The starting design, a 63-residue minibinder, lies with one strand and its helix against a glycoside hydrolase family 95-like protein from an unclassified Paenibacillus.

The target sequence, possibly a single domain, is: MLLQSHERDIHLLPALPGEWNEGSVKGLRARGGYTVNVSWANGLLEEATVTADFDGRSSVRYRGQTLDIDFTAGTSVTIGTAEEGLLRIRRGDAGTA

The starting binder is: GVELPINAPFIRRAEIRLNGRPPLHLRRIAKYTLFVEADGEEVSPRMLRFVRRIIRDIAGAAQ

The two are predicted to dock like this:
Amino acid sequence: MLLQSHERDIHLLPALPGEWNEGSVKGLRARGGYTVNVSWANGLLEEATVTADFDGRSSVRYRGQTLDIDFTAGTSVTIGTAEEGLLRIRRGDAGTA
Amino acid sequence: GVELPINAPFIRRAEIRLNGRPPLHLRRIAKYTLFVEADGEEVSPRMLRFVRRIIRDIAGAAQ
């Protein structure tokens, strides 16, 4: 049996400690050839940028919300929150699911 | 800087910023070792625990 390991969730800030009120992480690699940068303020996601090395589909998760994204190789998708706290794509070349 | 024993094949270079403090820079120096540097500060055991937590969460999500 071959284990399928593509199209895995990219889970943003799954266990952000309360004392880390603001911050960022840059340069994290996720399975499937993605580079993830994420920032937060007031304990909440501010912005995430996902850059893909390959064409592919992946999901980005944050606090029970999920965006399914088709990525184009060499492009980035920037994800933020709207005023209602809903995830939305702010900028990117990738199509939506 | 401080050597951090950790299984994090998905990091070659990374940067972590917390609460307005100078950034922590991570780079892989061996298969199971990241080198952690803090601009202008010594890297504390507490900083290393937070680095491990973030890395573990990303690795768990990637499985």

All structures and binding outcomes here are computed predictions, not measurements. The binder's second strand forms backbone hydrogen bonds with target Ser24 and Lys26, while its helix covers a largely nonpolar surface including target Pro14, Pro17, Trp20, Val25 and Leu28. Each round modifies the incumbent, the best binder so far.

The first round changes phenylalanine 10 to glutamate, and the predicted effect on binding is strongly favorable. This loop residue stays against target Arg29 but loses their backbone hydrogen bond, while binder Ile54 gains contact with target Pro14. An acid plausibly suits the positively charged arginine better than a phenyl ring does. The variant becomes the incumbent.

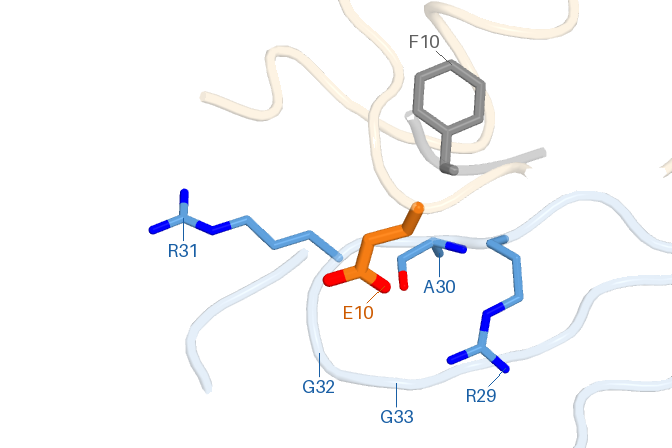
Phenylalanine 10 (gray) to glutamate (orange), with target Arg29 through Gly33 in blue. Each close-up shows one of several predicted models, with close polar atoms joined by dashes; the discussion ignores those that don't recur across predictions.

When aspartate 57 to alanine is introduced, the modelled complex is weaker. This helix position trades target His11 and Pro14 for Ala15, Pro17 and Trp20, and binder Arg46 loses its salt bridge to target Glu19. Aspartate may help position the helix, and it is retained.

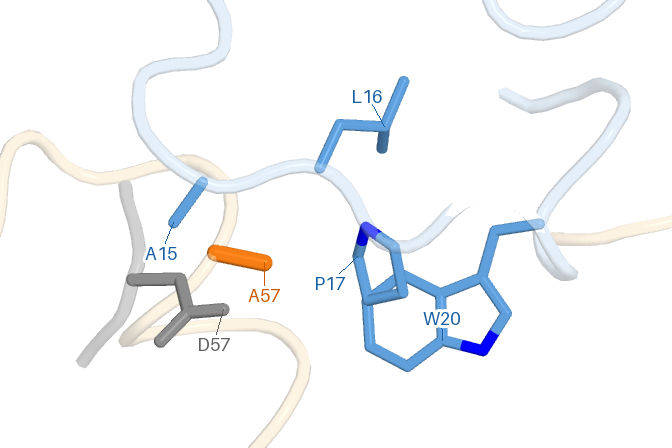
Aspartate 57 to alanine near target Ala15, Pro17 and Trp20, with the old binder overlaid on the new pose.

With asparagine 19 changed to serine, the binder is expected to bind much as before. The loop loses hydrogen bonds from its side chain to the backbone of target Glu19, Asn21 and Glu22, but still pairs backbone to backbone with Glu22. The lost bonds seem to add little, and the incumbent stands.

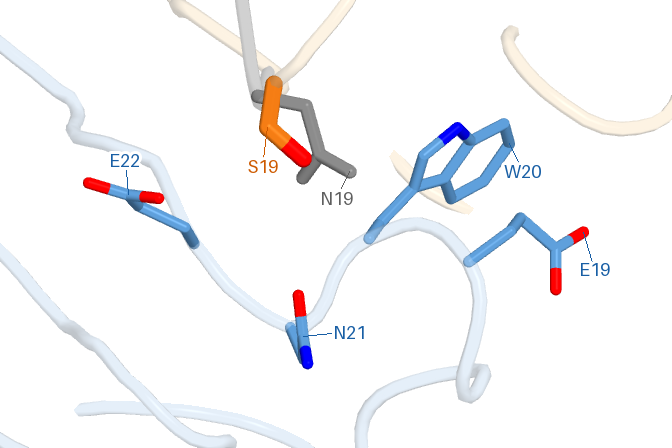
Asparagine 19 to serine beside target Glu19 through Glu22.

A binder carrying glutamate 15 to glutamine and alanine 59 to lysine falls far below the incumbent in predicted binding. Strand position 15 keeps its backbone bond to target Lys26, and helix position 59 still only grazes the target. Both substitutions make the binder more positive near target Lys26, Arg29 and Arg31, so repulsion is possible, though neither can be blamed alone. Both are dropped.

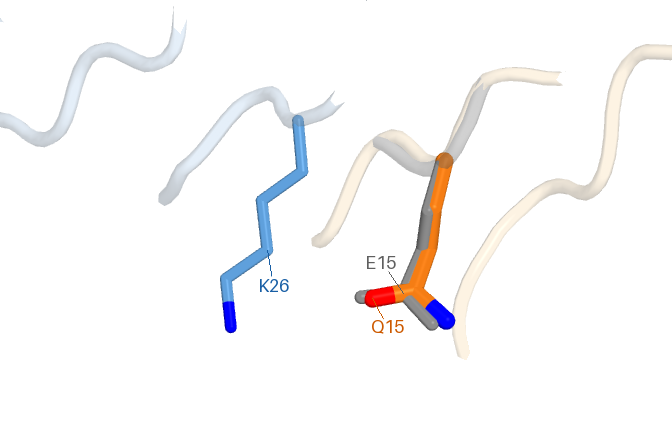
Glutamate 15 to glutamine beside target Lys26.

For alanine 14 to serine, the computed effect is unfavorable. This strand residue exchanges nonpolar contact with target Leu28 for hydrogen bonds to the backbone of target Lys26 and Gly27, and contacts are lost elsewhere. The new bonds apparently do not repay the lost packing, so alanine stays.

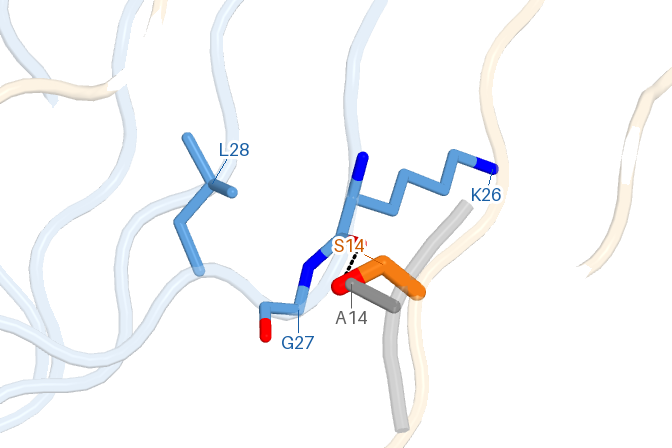
Alanine 14 to serine beside target Lys26, Gly27 and Leu28.

When isoleucine 54 to leucine is introduced, the predicted complex is tighter. This helix residue still meets target Pro14 but no longer Val25, so the contacts do not explain the gain. Leucine's greater preference for helices may contribute, and it is carried forward.

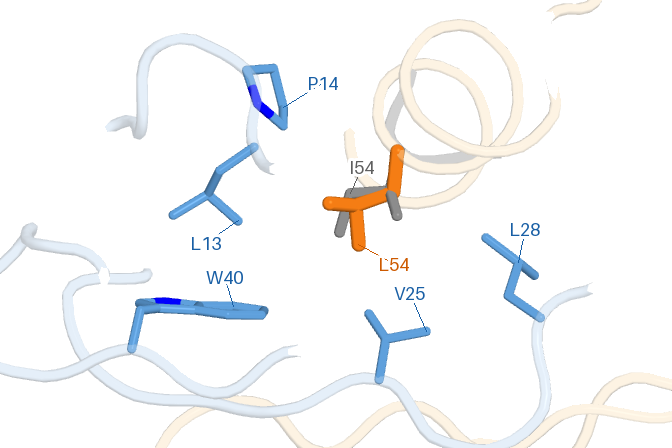
Isoleucine 54 to leucine among target Pro14, Val25, Leu28 and Trp40.

With isoleucine 11 to lysine and phenylalanine 50 to asparagine, the binder is expected to hold more loosely. Loop position 11 still touches target Leu28, whereas helix position 50 keeps target Pro17 and Trp20 but loses Leu16 and Trp40. Removing a ring from this hydrophobic cluster is a likely cost, although the round does not isolate it. Neither substitution is kept.

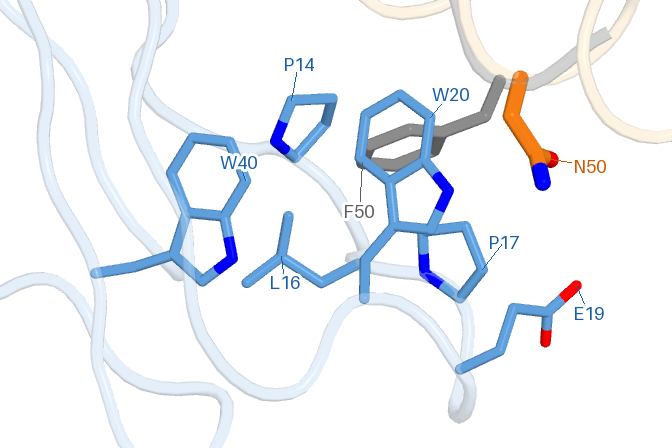
Phenylalanine 50 to asparagine among target Leu16, Pro17, Trp20 and Trp40.

The variant combining isoleucine 11 to threonine with isoleucine 55 to valine outperforms the incumbent in modelled binding. Threonine, branched like isoleucine but bearing a hydroxyl, preserves contact with target Leu28 and adds a hydrogen bond to the backbone of target Arg29. Binder Val55, on the helix, settles against the same leucine, which isoleucine only brushed, and binder Glu10 gains a salt bridge to target Arg29. The pair is carried forward and shares the credit.

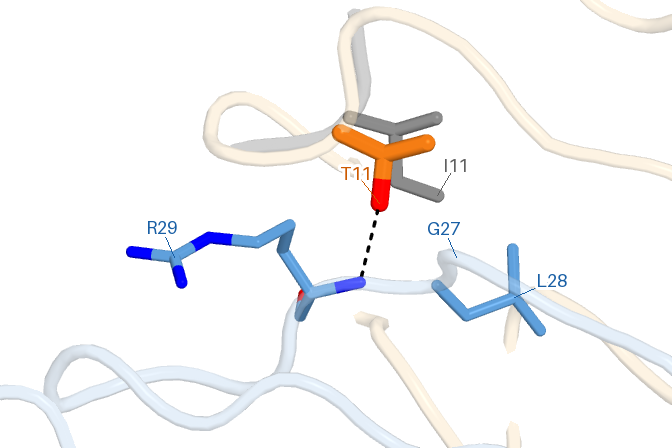
Isoleucine 11 to threonine beside target Gly27, Leu28 and Arg29.

For valine 55 to leucine, the predicted effect is essentially null. Contact with target Leu28 becomes marginal, while binder Leu54 regains target Pro14, perhaps in compensation. Valine remains.

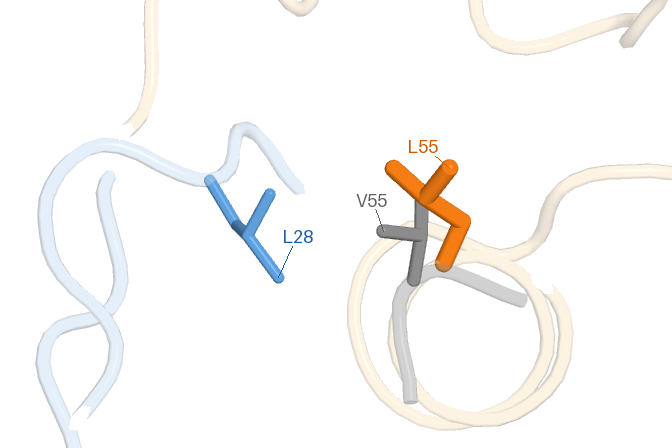
Valine 55 to leucine beside target Leu28.

When threonine 11 to isoleucine and valine 55 to tryptophan are introduced, the computed complex is much weaker. Both residues touch target Leu28, but the hydrogen bond to target Arg29 disappears, and binder Ala14 and Ile58 lose target Leu28 and Leu12, respectively. Since earlier incumbents accommodate Ile11, crowding by tryptophan is a reasonable but unproven explanation. The pair is discarded.

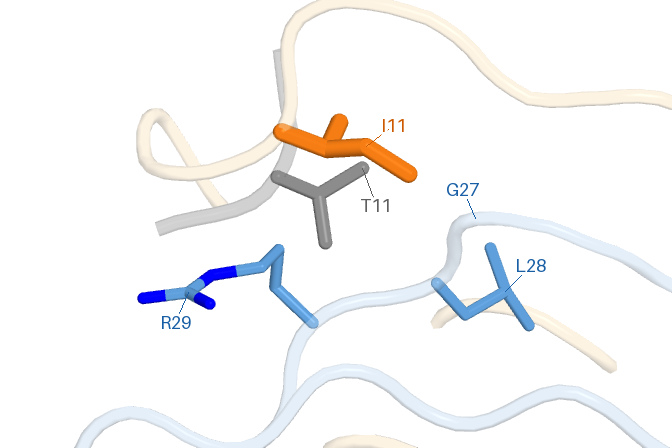
Threonine 11 to isoleucine beside target Gly27, Leu28 and Arg29.

With alanine 14 changed to tyrosine, the binder is predicted to bind far more loosely. Either residue meets target Gly27 and Leu28, so the contacts offer no direct explanation. Taken with the serine result, this suggests a close fit suited to a small nonpolar group. Alanine is kept.

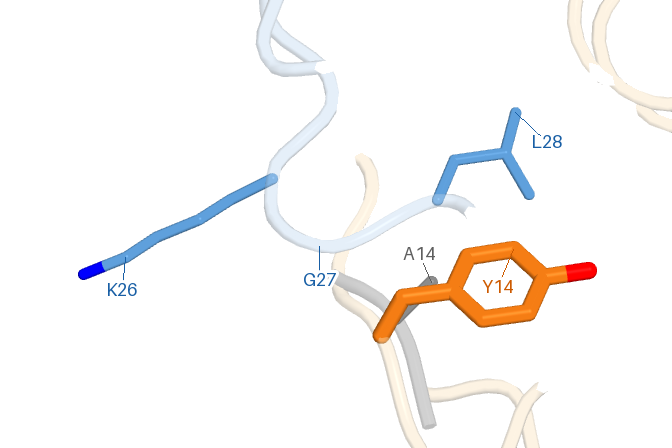
Alanine 14 to tyrosine beside target Lys26, Gly27 and Leu28.

A binder carrying asparagine 19 to methionine and glutamine 63 to leucine roughly matches the incumbent in predicted binding. Methionine gives up a hydrogen bond to target Asn21 but rests against target Glu22 and keeps the backbone bond there. The binder's last residue finds no stable partner in either form, and the incumbent is unchanged.

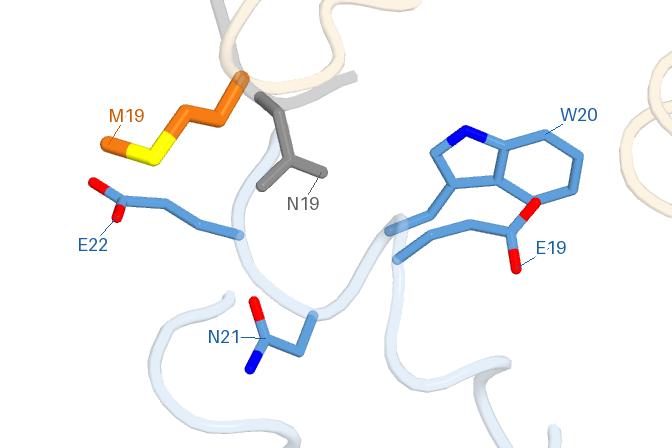
Asparagine 19 to methionine beside target Glu19 through Glu22.

For arginine 53 to lysine, the computed effect is neutral. This helix position holds its contact with target Pro14 and loses a hydrogen bond to the backbone of target Ala15, which therefore appears dispensable. Arginine stays.

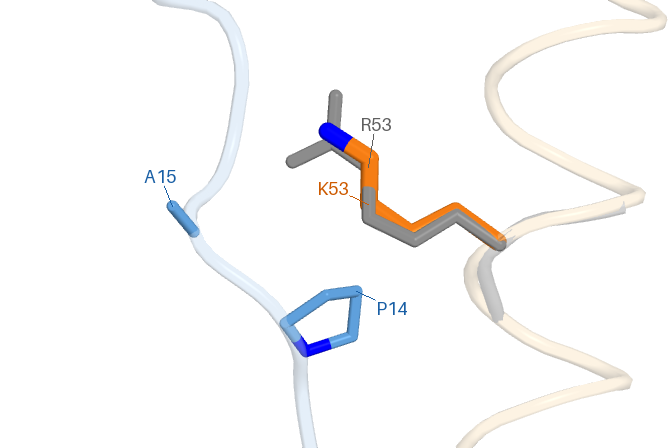
Arginine 53 to lysine beside target Pro14 and Ala15.

When leucine 18 to valine is introduced, the modelled complex is about as tight as before. The shorter strand residue reaches target Trp20 but not Trp40, suggesting that a smaller hydrophobic group suffices. Leucine is retained.

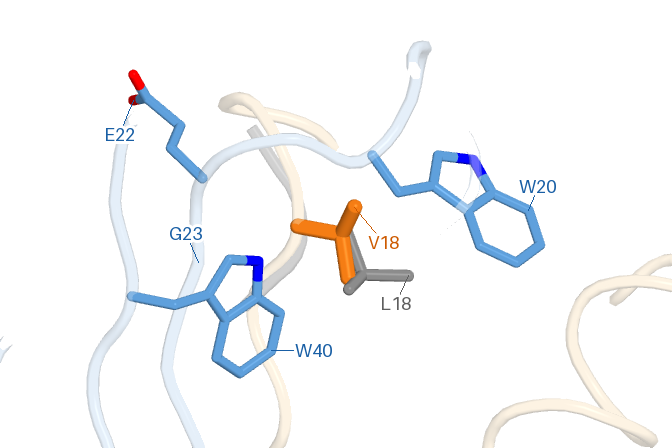
Leucine 18 to valine near target Trp20 and Trp40.

With alanine 59 to tyrosine and glutamine 63 to threonine, expected binding is little changed. Where alanine only skimmed the surface, tyrosine lies against target Ala30 and Arg31 and forms a backbone bond with the latter. Binder Thr63 just reaches target Glu7. The loss of contact between binder Ile58 and target Leu12 may offset these additions, and neither substitution is kept.

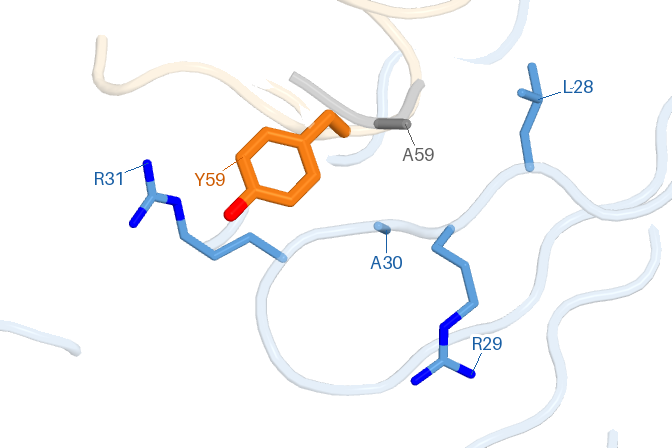
Alanine 59 to tyrosine beside target Leu28 through Arg31.

The variant carrying leucine 18 to arginine underperforms the incumbent in predicted binding. Like valine, arginine keeps target Trp20 and loses Trp40, but here binder Phe50 also parts from that tryptophan. A long, charged side chain probably suits this aromatic patch poorly, and leucine stays.

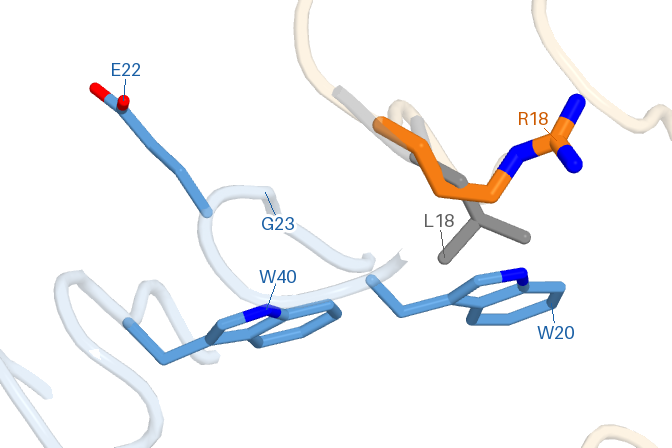
Leucine 18 to arginine near target Trp20 and Trp40.

For arginine 53 to methionine together with leucine 54 to glutamate, the predicted effect is strongly unfavorable. Position 53 loses target Pro14 and Ala15 and only grazes Pro17, position 54 leaves target Val25 without finding a stable partner, and the binder shifts on the target. The cost of burying a carboxylate could explain this, though the substitutions are not separated. Both are dropped.

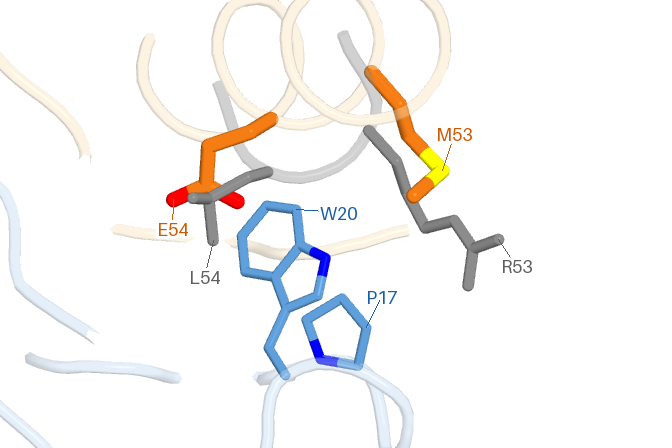
Arginine 53 to methionine and leucine 54 to glutamate near target Pro17 and Trp20, with the old binder overlaid on the new pose.

When alanine 62 to threonine is introduced, computed binding is essentially no different. This loop position, previously without a stable partner, now touches target Glu7, a contact perhaps too peripheral to matter. The incumbent stands.

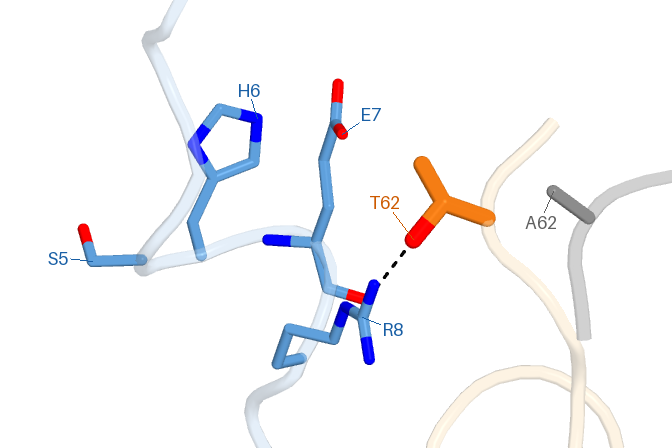
Alanine 62 to threonine beside target Ser5 through Arg8.

The best design thus comes from the eighth round and carries phenylalanine 10 to glutamate, isoleucine 11 to threonine, isoleucine 54 to leucine and isoleucine 55 to valine. It is predicted to bind far better than the start, through a confidently modelled interface.

Its sequence is: GVELPINAPETRRAEIRLNGRPPLHLRRIAKYTLFVEADGEEVSPRMLRFVRRLVRDIAGAAQ

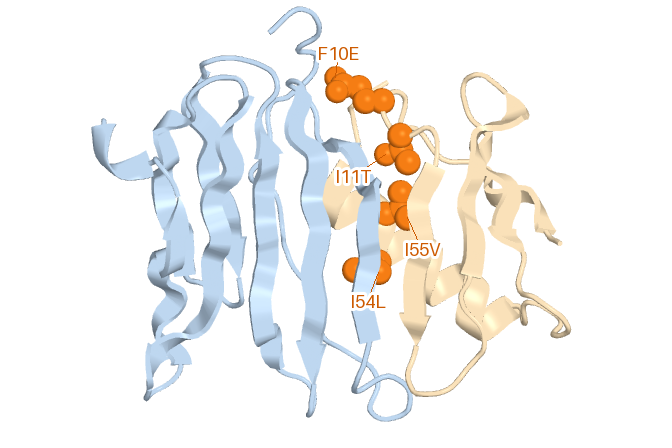
The final complex, with the target pale blue, the binder pale orange and the substituted side chains as orange spheres.

Against this target, the predictions favor a binder that pairs its backbone at positions 15, 17 and 19 with target Lys26, Ser24 and Glu22 and covers the adjacent surface with hydrophobic side chains. Binder Leu18 and Phe50 meet target Trp20 and Trp40, binder Ile16 and Leu54 meet target Val25, and binder Ala14, Val55 and Ile58 gather around target Leu28. At the polar margins they favor glutamate at binder position 10 and, as tested alongside Val55, threonine at 11, both engaging target Arg29, with aspartate at 57 beside target His11. Binder positions 19, 62 and 63 tolerate the changes tried, as does 53 when it remains basic. The predictions argue against a bulky or polar residue at 14, arginine at 18 and alanine at 57. Less certainly, because the evidence comes from paired substitutions, they disfavor a small polar residue at 50, an acid at 54, a large ring at 55, and added positive charge facing the target's basic residues.